Designing a minibinder against the Tol-Pal system-associated acyl-CoA thioesterase

The target was the Tol-Pal system-associated acyl-CoA thioesterase from Pseudomonadota: MTEYRLPLRVYIEDTDAGGIVYYVNYLKYFERARTELIRALGIDKTAVMDDGSVFVVTSASIDYEAPARLDDQLEAIATVVRSGAAMIEFDQAVMRADEVLARGTVKVALTNGATGRPKRMPKTLRERLTGQR

The starting design was a minibinder of 68 residues: SKEANEAWKKFLVKLQKEPGVTKVEYIPMTPEQKAKSKNPDIVSFVRAVLDKKDIKRLYEIGEERKKQ

The two are predicted to dock like this:
């Protein structure tokens, strides 16, 4: 199964007045992990690809299970569980050592950055997402 | 710790009340989940189910908070 584990540290900008990570920042941690997974599959420019394509999140489900705190050492994890011609479904988690702090599912679609319309992924990327290399 | 648990409870309540985020559920842990939990004082979680609009709204709220 194609997976990426991104080490990260919680900085003060990530936290609220209670000293814990604000809930949108878990989504940002997920996004960084997905970005690095796709980079590891050979896409060097993942935010906006060379042909102007972008990956956009179309839906997400996230369970907020325990707090991450300032200075915590975490791992953000992205695992490909399903892919289609223009979409990827990830299982994702944020871990502190062996404790799950957040987990969920994120669906992304490859789109034309100018029009927003769905776009078919290159065949080589689709094959690498399934581990068919 | 009790302090982290109180902050977490406030976090969960605040998330449930965020304007423009419409599919948020408070979910008590099952007995199996509680048995596997590393923090016995945390007995629930919040599930957010987000479409594209919800995700955009959450990012906007996050940016506004940085300005405060």
């Amino acid at each position: 199964m194609t997976e990426y584990r991104l080490p990260l540290r919680v900085y003060i900008e990530d936290t609220d007045a209670g000293g814990i990570v604000y809930y949108v920042n878990y989504l940002k941690y997920f996004e960084r992990a997905r970005t690095e997974l796709i980079r590891a599959l050979g896409i060097d420019k993942t935010a906006v690809m060379d042909d102007g394509s972008v990956f956009v999140v179309t839906s997400a489900s996230i369970d907020y299970e325990a707090p991450a705190r300032l200075d915590d050492q975490l791992e953000a994890i992205a695992t490909v569980v399903r892919s289609g011609a223009a979409m990827i479904e990830f299982d994702q988690a944020v871990m502190r050592a062996d404790e799950v702090l957040a987990r969920g599912t994120v669906k992304v679609a490859l789109t034309n950055g100018a029009t927003g319309r769905p776009k078919r992924m290159p065949k080589t990327l689709r094959e690498r997402l399934t581990g068919q290399r | 710790s009790k302090e982290a648990n109180e902050a977490w409870k406030k976090f969960l309540v605040k998330l449930q009340k965020e304007p423009g985020v419409t599919k948020v559920e408070y979910i008590p842990m099952t007995p199996e989940q509680k048995a596997k939990s590393k923090n016995p004082d945390i007995v629930s979680f919040v599930r957010a189910v987000l479409d594209k609009k919800d995700i955009k709204r959450l990012y906007e709220i996050g940016e506004e908070r940085k300005k405060q």

The site combined an exposed strand edge with a neighbouring helix. Binder V46, A48 and L50 in strand 2, followed by K52, made backbone hydrogen bonds to target Y64, I62, A60 and T58. Binder helix 1 lay against target Y22, Y23 and Y64, while helix 3 met target V24, L27 and K28. Target D16, D63 and D98 offered salt bridges.

All structures and changes in binding described here were predictions, not measurements. Each mutant carried one or more swaps in the binder and was compared with the reference, the best design up to that point.

The mutant F11L, D51V ranked worse than the starting design. Binder F11 in helix 1 had nestled among target Y22, Y23 and Y64, while D51 in strand 2 only grazed target T58 and S59. Leucine may have filled the aromatic patch less well, but the mutant could not be placed reliably, and neither swap was isolated.

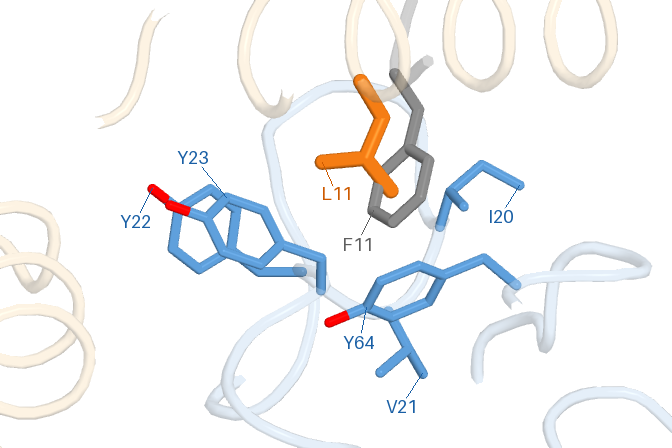
F11L is shown with target I20, V21, Y22, Y23 and Y64, with the old side chain gray, the new one orange and target residues blue. Only one of the repeated predictions is pictured each time, with dashes for its possible hydrogen bonds; some don't hold up in repeat predictions, and the text doesn't count them.

L15T with L58F came out behind in the prediction. Both binder leucines, in helices 1 and 3, had rested on target Y23. Threonine offers less nonpolar surface and phenylalanine needs more room, so either might have spoiled the fit around that ring. The new contacts were uncertain.

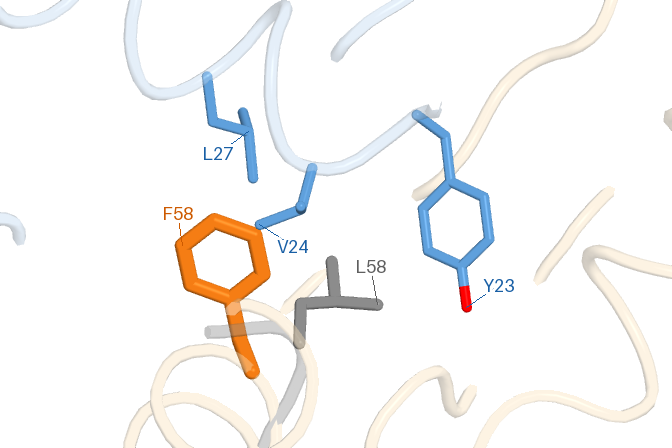
L58F, laid onto the reference pose, is shown with target Y23, V24 and L27.

Predicted affinity decreased with F11V, I42T and E63H. Besides shrinking binder F11, these swaps made loop residue 42 more polar beside target A66 and removed the helix 3 carboxylate that paired with target K28. Each was a plausible cost, though no dependable pose showed what happened.

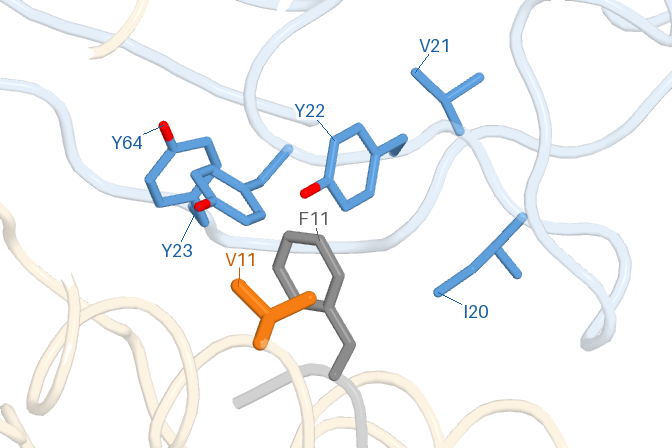
F11V is shown with target I20, V21, Y22, Y23 and Y64.

The combination F11W, I42Y, Y59M was inferior by the score. It enlarged binder positions 11 and 42 and took away the helix 3 ring that had covered target V24, L27 and K28. The binding geometry was unresolved. Smaller and larger replacements for F11 had now both appeared in losing mutants, but always alongside other swaps.

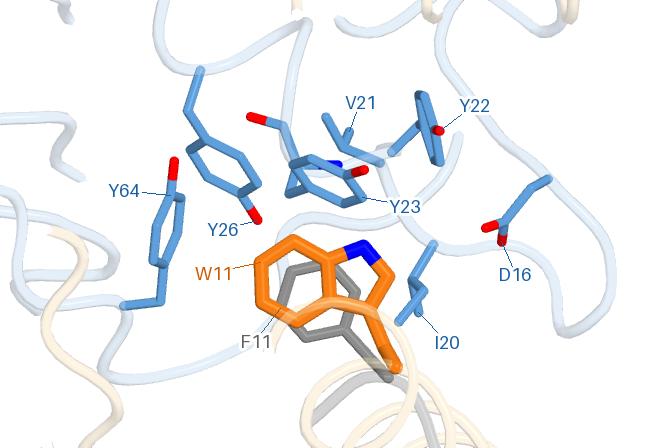
F11W is shown with target D16, I20, Y22, Y23, Y26 and Y64.

R47Y with L50M ranked far worse. In binder strand 2, R47 had formed a salt bridge with target D63, while L50 touched target L27 and bonded to the backbone of target A60. Tyrosine cannot supply arginine's positive charge, which suggested one cause, but there was no trustworthy pose to support it.

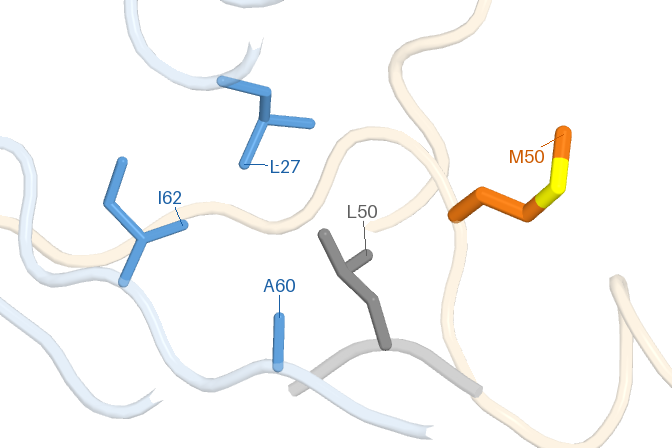
L50M, laid onto the reference pose, is shown with target L27, A60 and I62.

With W8L and L15F, predicted affinity decreased. The broad indole of binder W8 had stretched across target Y64, E65, A66 and P67, a surface leucine would struggle to cover. Further along helix 1, phenylalanine added bulk where L15 had met target Y23 and Y64. The modelled complex was too uncertain to distinguish these effects.

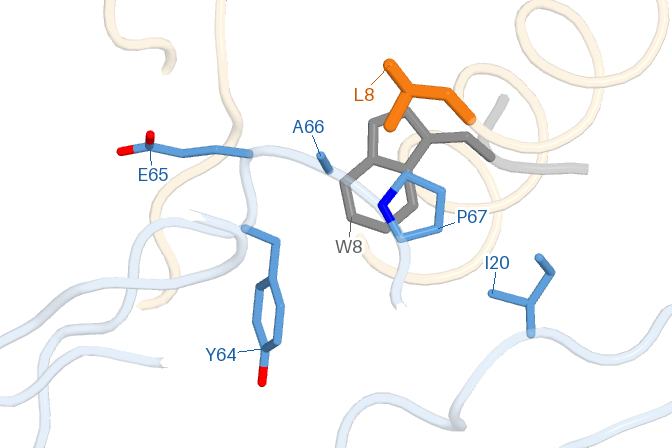
W8L is shown with target I20, Y64, E65, A66 and P67.

The helix 3 pair G62I, E63Y came out behind in the prediction. Binder G62 had only brushed target Y22 and V24, but that did not guarantee room for a branched side chain. E63Y also gave up the charge that attracted target K28. Crowding and lost charge pairing were both possible, since the mutant's placement was doubtful.

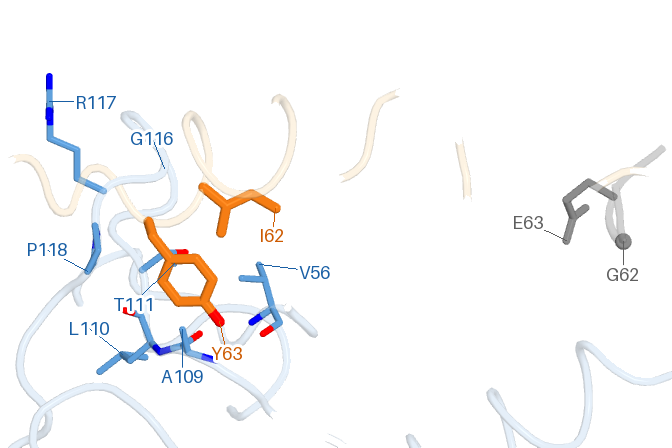
G62I and E63Y, laid onto the reference pose, are shown with target V56, A109, L110, T111, G116, R117 and P118.

L58A ranked better and became the reference. Alanine in helix 3 still touched target Y23, as leucine had. Binder V21 gained contact with the same ring, binder E18 traded its hydrogen bond to target Y23 for packing against target Y22, and binder Y59 left target V24. The small, helix-favoring side chain may have let its neighbours settle more comfortably around the tyrosines.

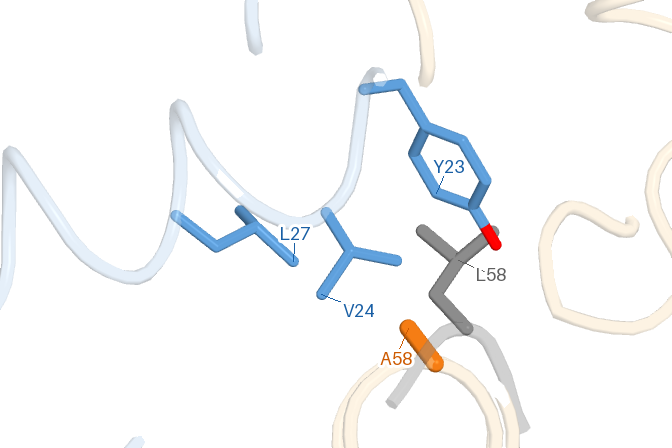
L58A is shown with target Y23, V24 and L27.

A48S with K52Y was far inferior by the score. Binder A48 and K52 had made backbone hydrogen bonds to target I62 and T58, respectively, and the lysine also leaned on that threonine. These swaps preserve backbone groups, but a hydroxyl in a nonpolar spot or a bulky ring might disturb their alignment. No reliable pose confirmed this.

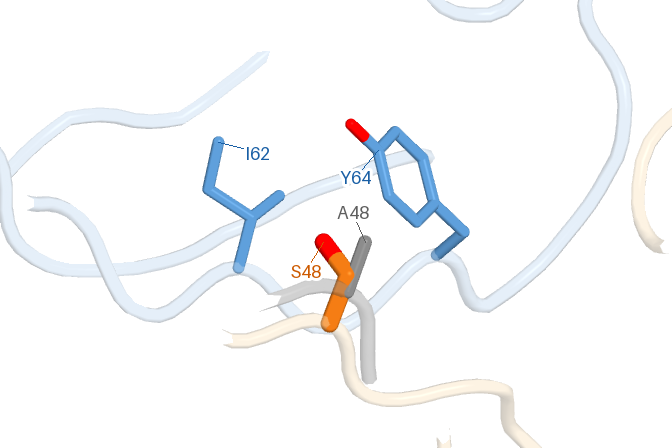
A48S is shown with target I62 and Y64.

Predicted affinity increased with Q16M, D54E and E64K, and all three were carried forward. None of these helical positions held a steady target contact before or after. Elsewhere, binder F11 regained target Y22 and binder K38 regained target D98 and E99, while binder E18, L50 and Y59 lost contacts with target Y22, L27 and E31, respectively. These mixed changes did not clearly explain the gain.

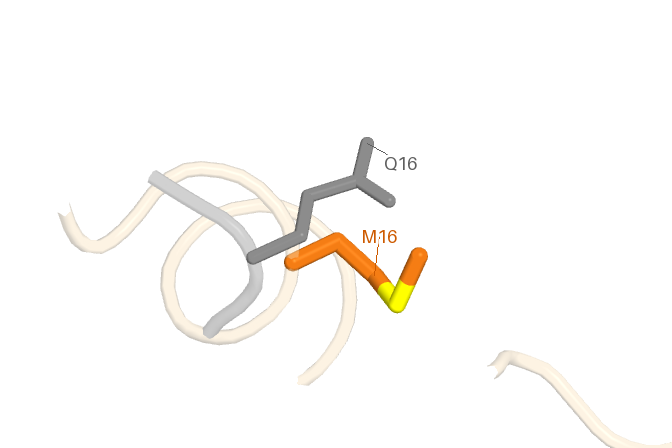
Q16M is shown with no target residue close enough to be drawn.

L15F alone came out far behind in the prediction. The phenylalanine reached target Y23 and Y64 just as leucine had, but binder F11 moved from target Y22 to I20, and binder K66 approached the similarly charged target K28. The larger ring probably shifted the fit, so keeping the same partners was not enough.

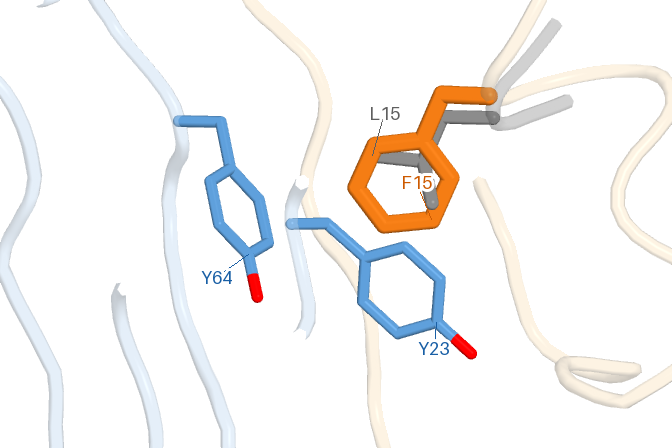
L15F is shown with target Y23 and Y64.

K38S ranked about the same, and the reference stood. This binder loop position exchanged a salt bridge with target D98 and packing against target E99 for a hydrogen bond to the latter. Either the new bond compensated or the salt bridge had contributed little, as is common for charge pairs exposed to water.

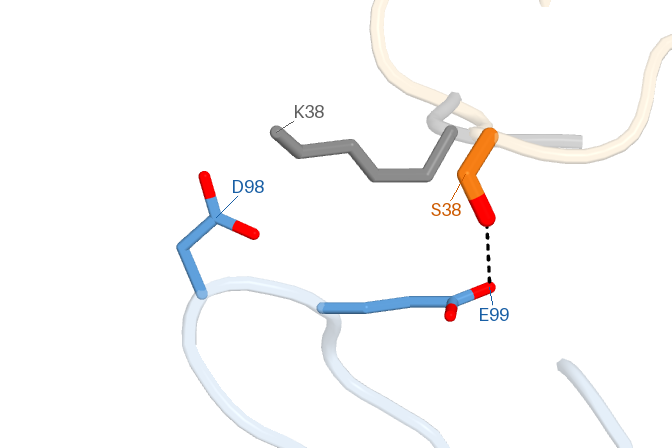
K38S is shown with target D98 and E99.

With A7K, M29F and S37V, predicted affinity decreased sharply. Binder A7 in helix 1 had sat against target I20, where a long, charged lysine might fit poorly. In the binder's loops, M29 had scarcely reached target E65 and S37 had no lasting contact, but swaps there could still alter loop shape. The pose was uncertain, and so was the cause.

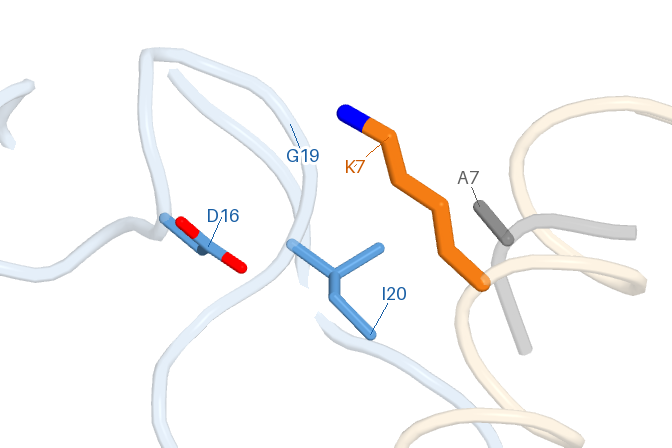
A7K is shown with target D16, G19 and I20.

F45H ranked far worse. Binder F45 in strand 2 had spanned target D63 and E65, whereas histidine reached only the latter, and binder F11 also lost target Y22. Even acidic side chains have nonpolar carbons to pack against, and the smaller, more polar ring probably covered them less well.

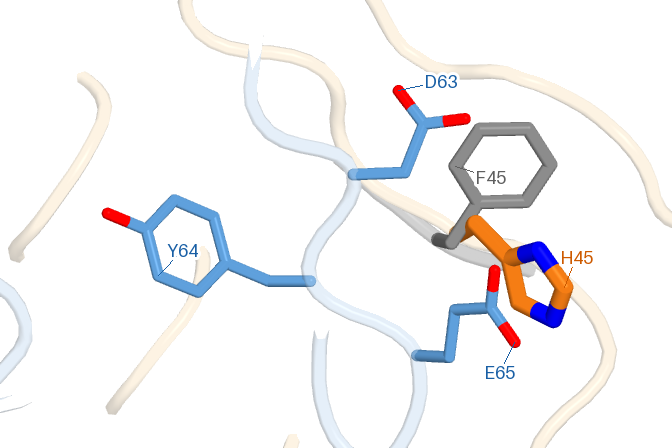
F45H is shown with target D63, Y64 and E65.

K14N was far inferior by the score. Binder K14 in helix 1 had paired with target D16 and lain along target Y22, and the short, neutral asparagine did neither. Binder F11 and K38 lost contacts too, although binder E18 and L50 regained some. Lysine's charge and reach probably both mattered in this reference.

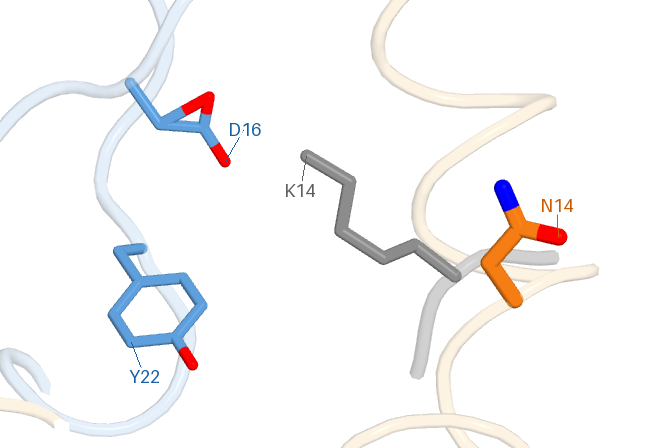
K14N is shown with target D16 and Y22.

P19E with L50M came out far ahead in the prediction and became the reference. Binder P19 in helix 1 had made no stable contact, but glutamate hydrogen-bonded to target Y22 and Y23 and packed against the former. A carboxylate is a natural acceptor for tyrosine hydroxyls. Binder M50 kept the backbone bond to target A60, and its flexible side chain restored contact with target L27.

Other helix 1 contacts shifted as well. Binder K9 engaged target E65 and binder L12 met target Y23, while binder A7, W8 and F11 let go of target I20, E65 and Y22, respectively. Neither swap could take sole credit. L50M had also been in a mutant that ranked far worse, showing how little a combination reveals about one member.

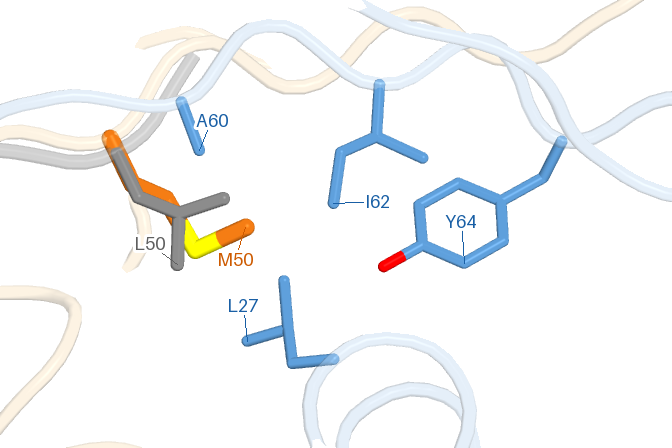
L50M is shown with target L27, A60, I62 and Y64.

S44G with F45Y left predicted affinity essentially unchanged and was not kept. Binder position 44 still only skimmed target E65, and tyrosine spanned target D63 and E65 as phenylalanine had. Together with F45H, this suggested that a six-membered aromatic ring suited the position, with or without a hydroxyl.

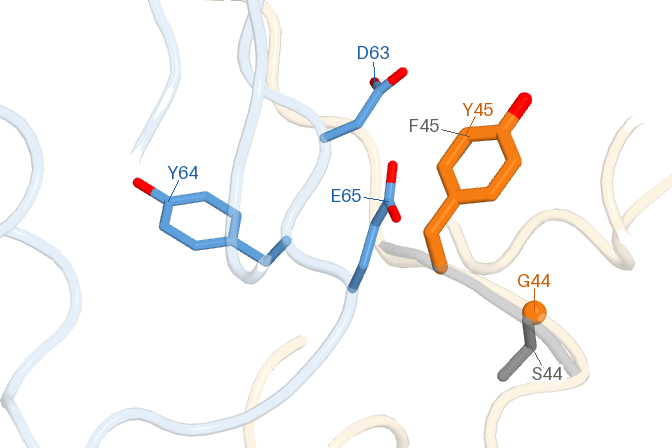
F45Y and S44G are shown with target D63, Y64 and E65.

K9L came out level in the prediction, so the reference stayed. Leucine lost the lysine's hydrogen bond to the backbone of target E65 and made only glancing contact, while binder W8 and K52 lost packing against target Y64 and T58. Binder N5 picked up a bond to the target E65 backbone, which may have compensated.

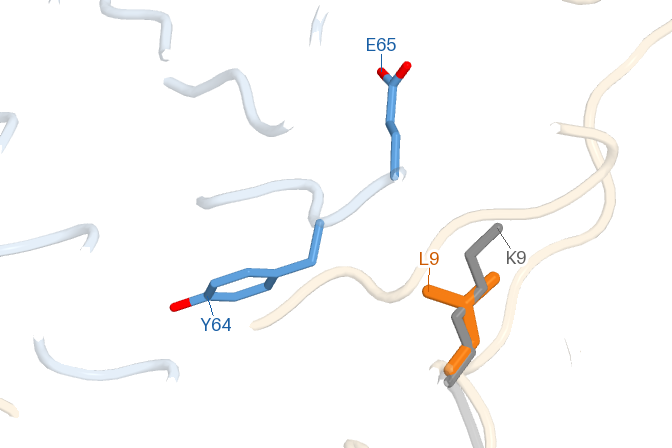
K9L is shown with target Y64 and E65.

K38E with A58R ranked far worse. Binder K38 had touched target D98, whereas glutamate put a negative charge near target E99. Arginine at binder position 58 hardly reached target Y23, and neighbouring Y59 lost its hold on target V24 and K28. Repulsion at the loop, crowding at helix 3 or both could have been responsible.

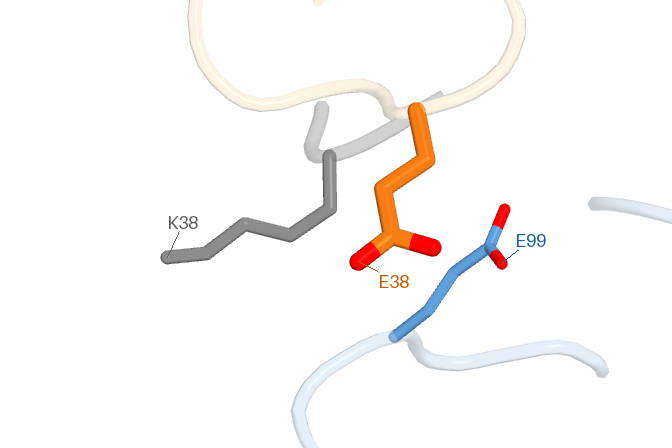
K38E is shown with target E99, with the old binder laid onto the new pose.

The best design carried L58A, Q16M, D54E, E64K, P19E and L50M. It ranked far better than the start, had a confidently predicted interface, and had this sequence: SKEANEAWKKFLVKLMKEEGVTKVEYIPMTPEQKAKSKNPDIVSFVRAVMDKKEIKRAYEIGEKRKKQ

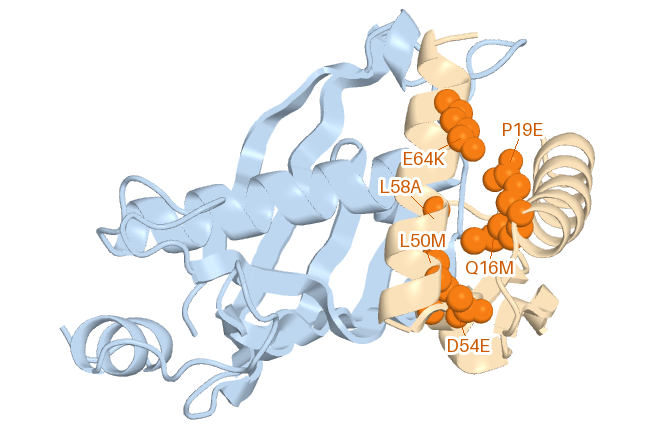
The final complex is shown with the target pale blue, the binder pale orange and the side chains that differ from the start as orange spheres.

For this target, the predictions favored backbone pairing from binder V46, A48, M50 and K52 along the strand from target T58 to Y64. Around that pairing, they favored phenylalanine or tyrosine at binder position 45, with binder R47 opposite target D63 and a nonpolar side chain at 50 reaching target L27. Helix 3 did best with a small residue at 58, retaining binder Y59 against the target helix and salt bridges from binder E63 and R65 to target K28 and D16.

At target Y22, Y23 and Y64, the favored design combined nonpolar cover from binder W8, L12, L15 and M16 with hydrogen bonds from binder E19. Binder F11 and K14 remained but no longer made steady contacts, so their earlier roles may have depended on how helix 1 sat. Binder positions 9 and 38 each tolerated an uncharged replacement.

The clearest swaps to avoid were those predicted to be costly on their own: phenylalanine at binder position 15, histidine at 45 and asparagine at 14. With less certainty, because other swaps accompanied them, the predictions also disfavored bulk at 58, a negative charge at 38, shrinking W8 and removing the charges at 47 and 63.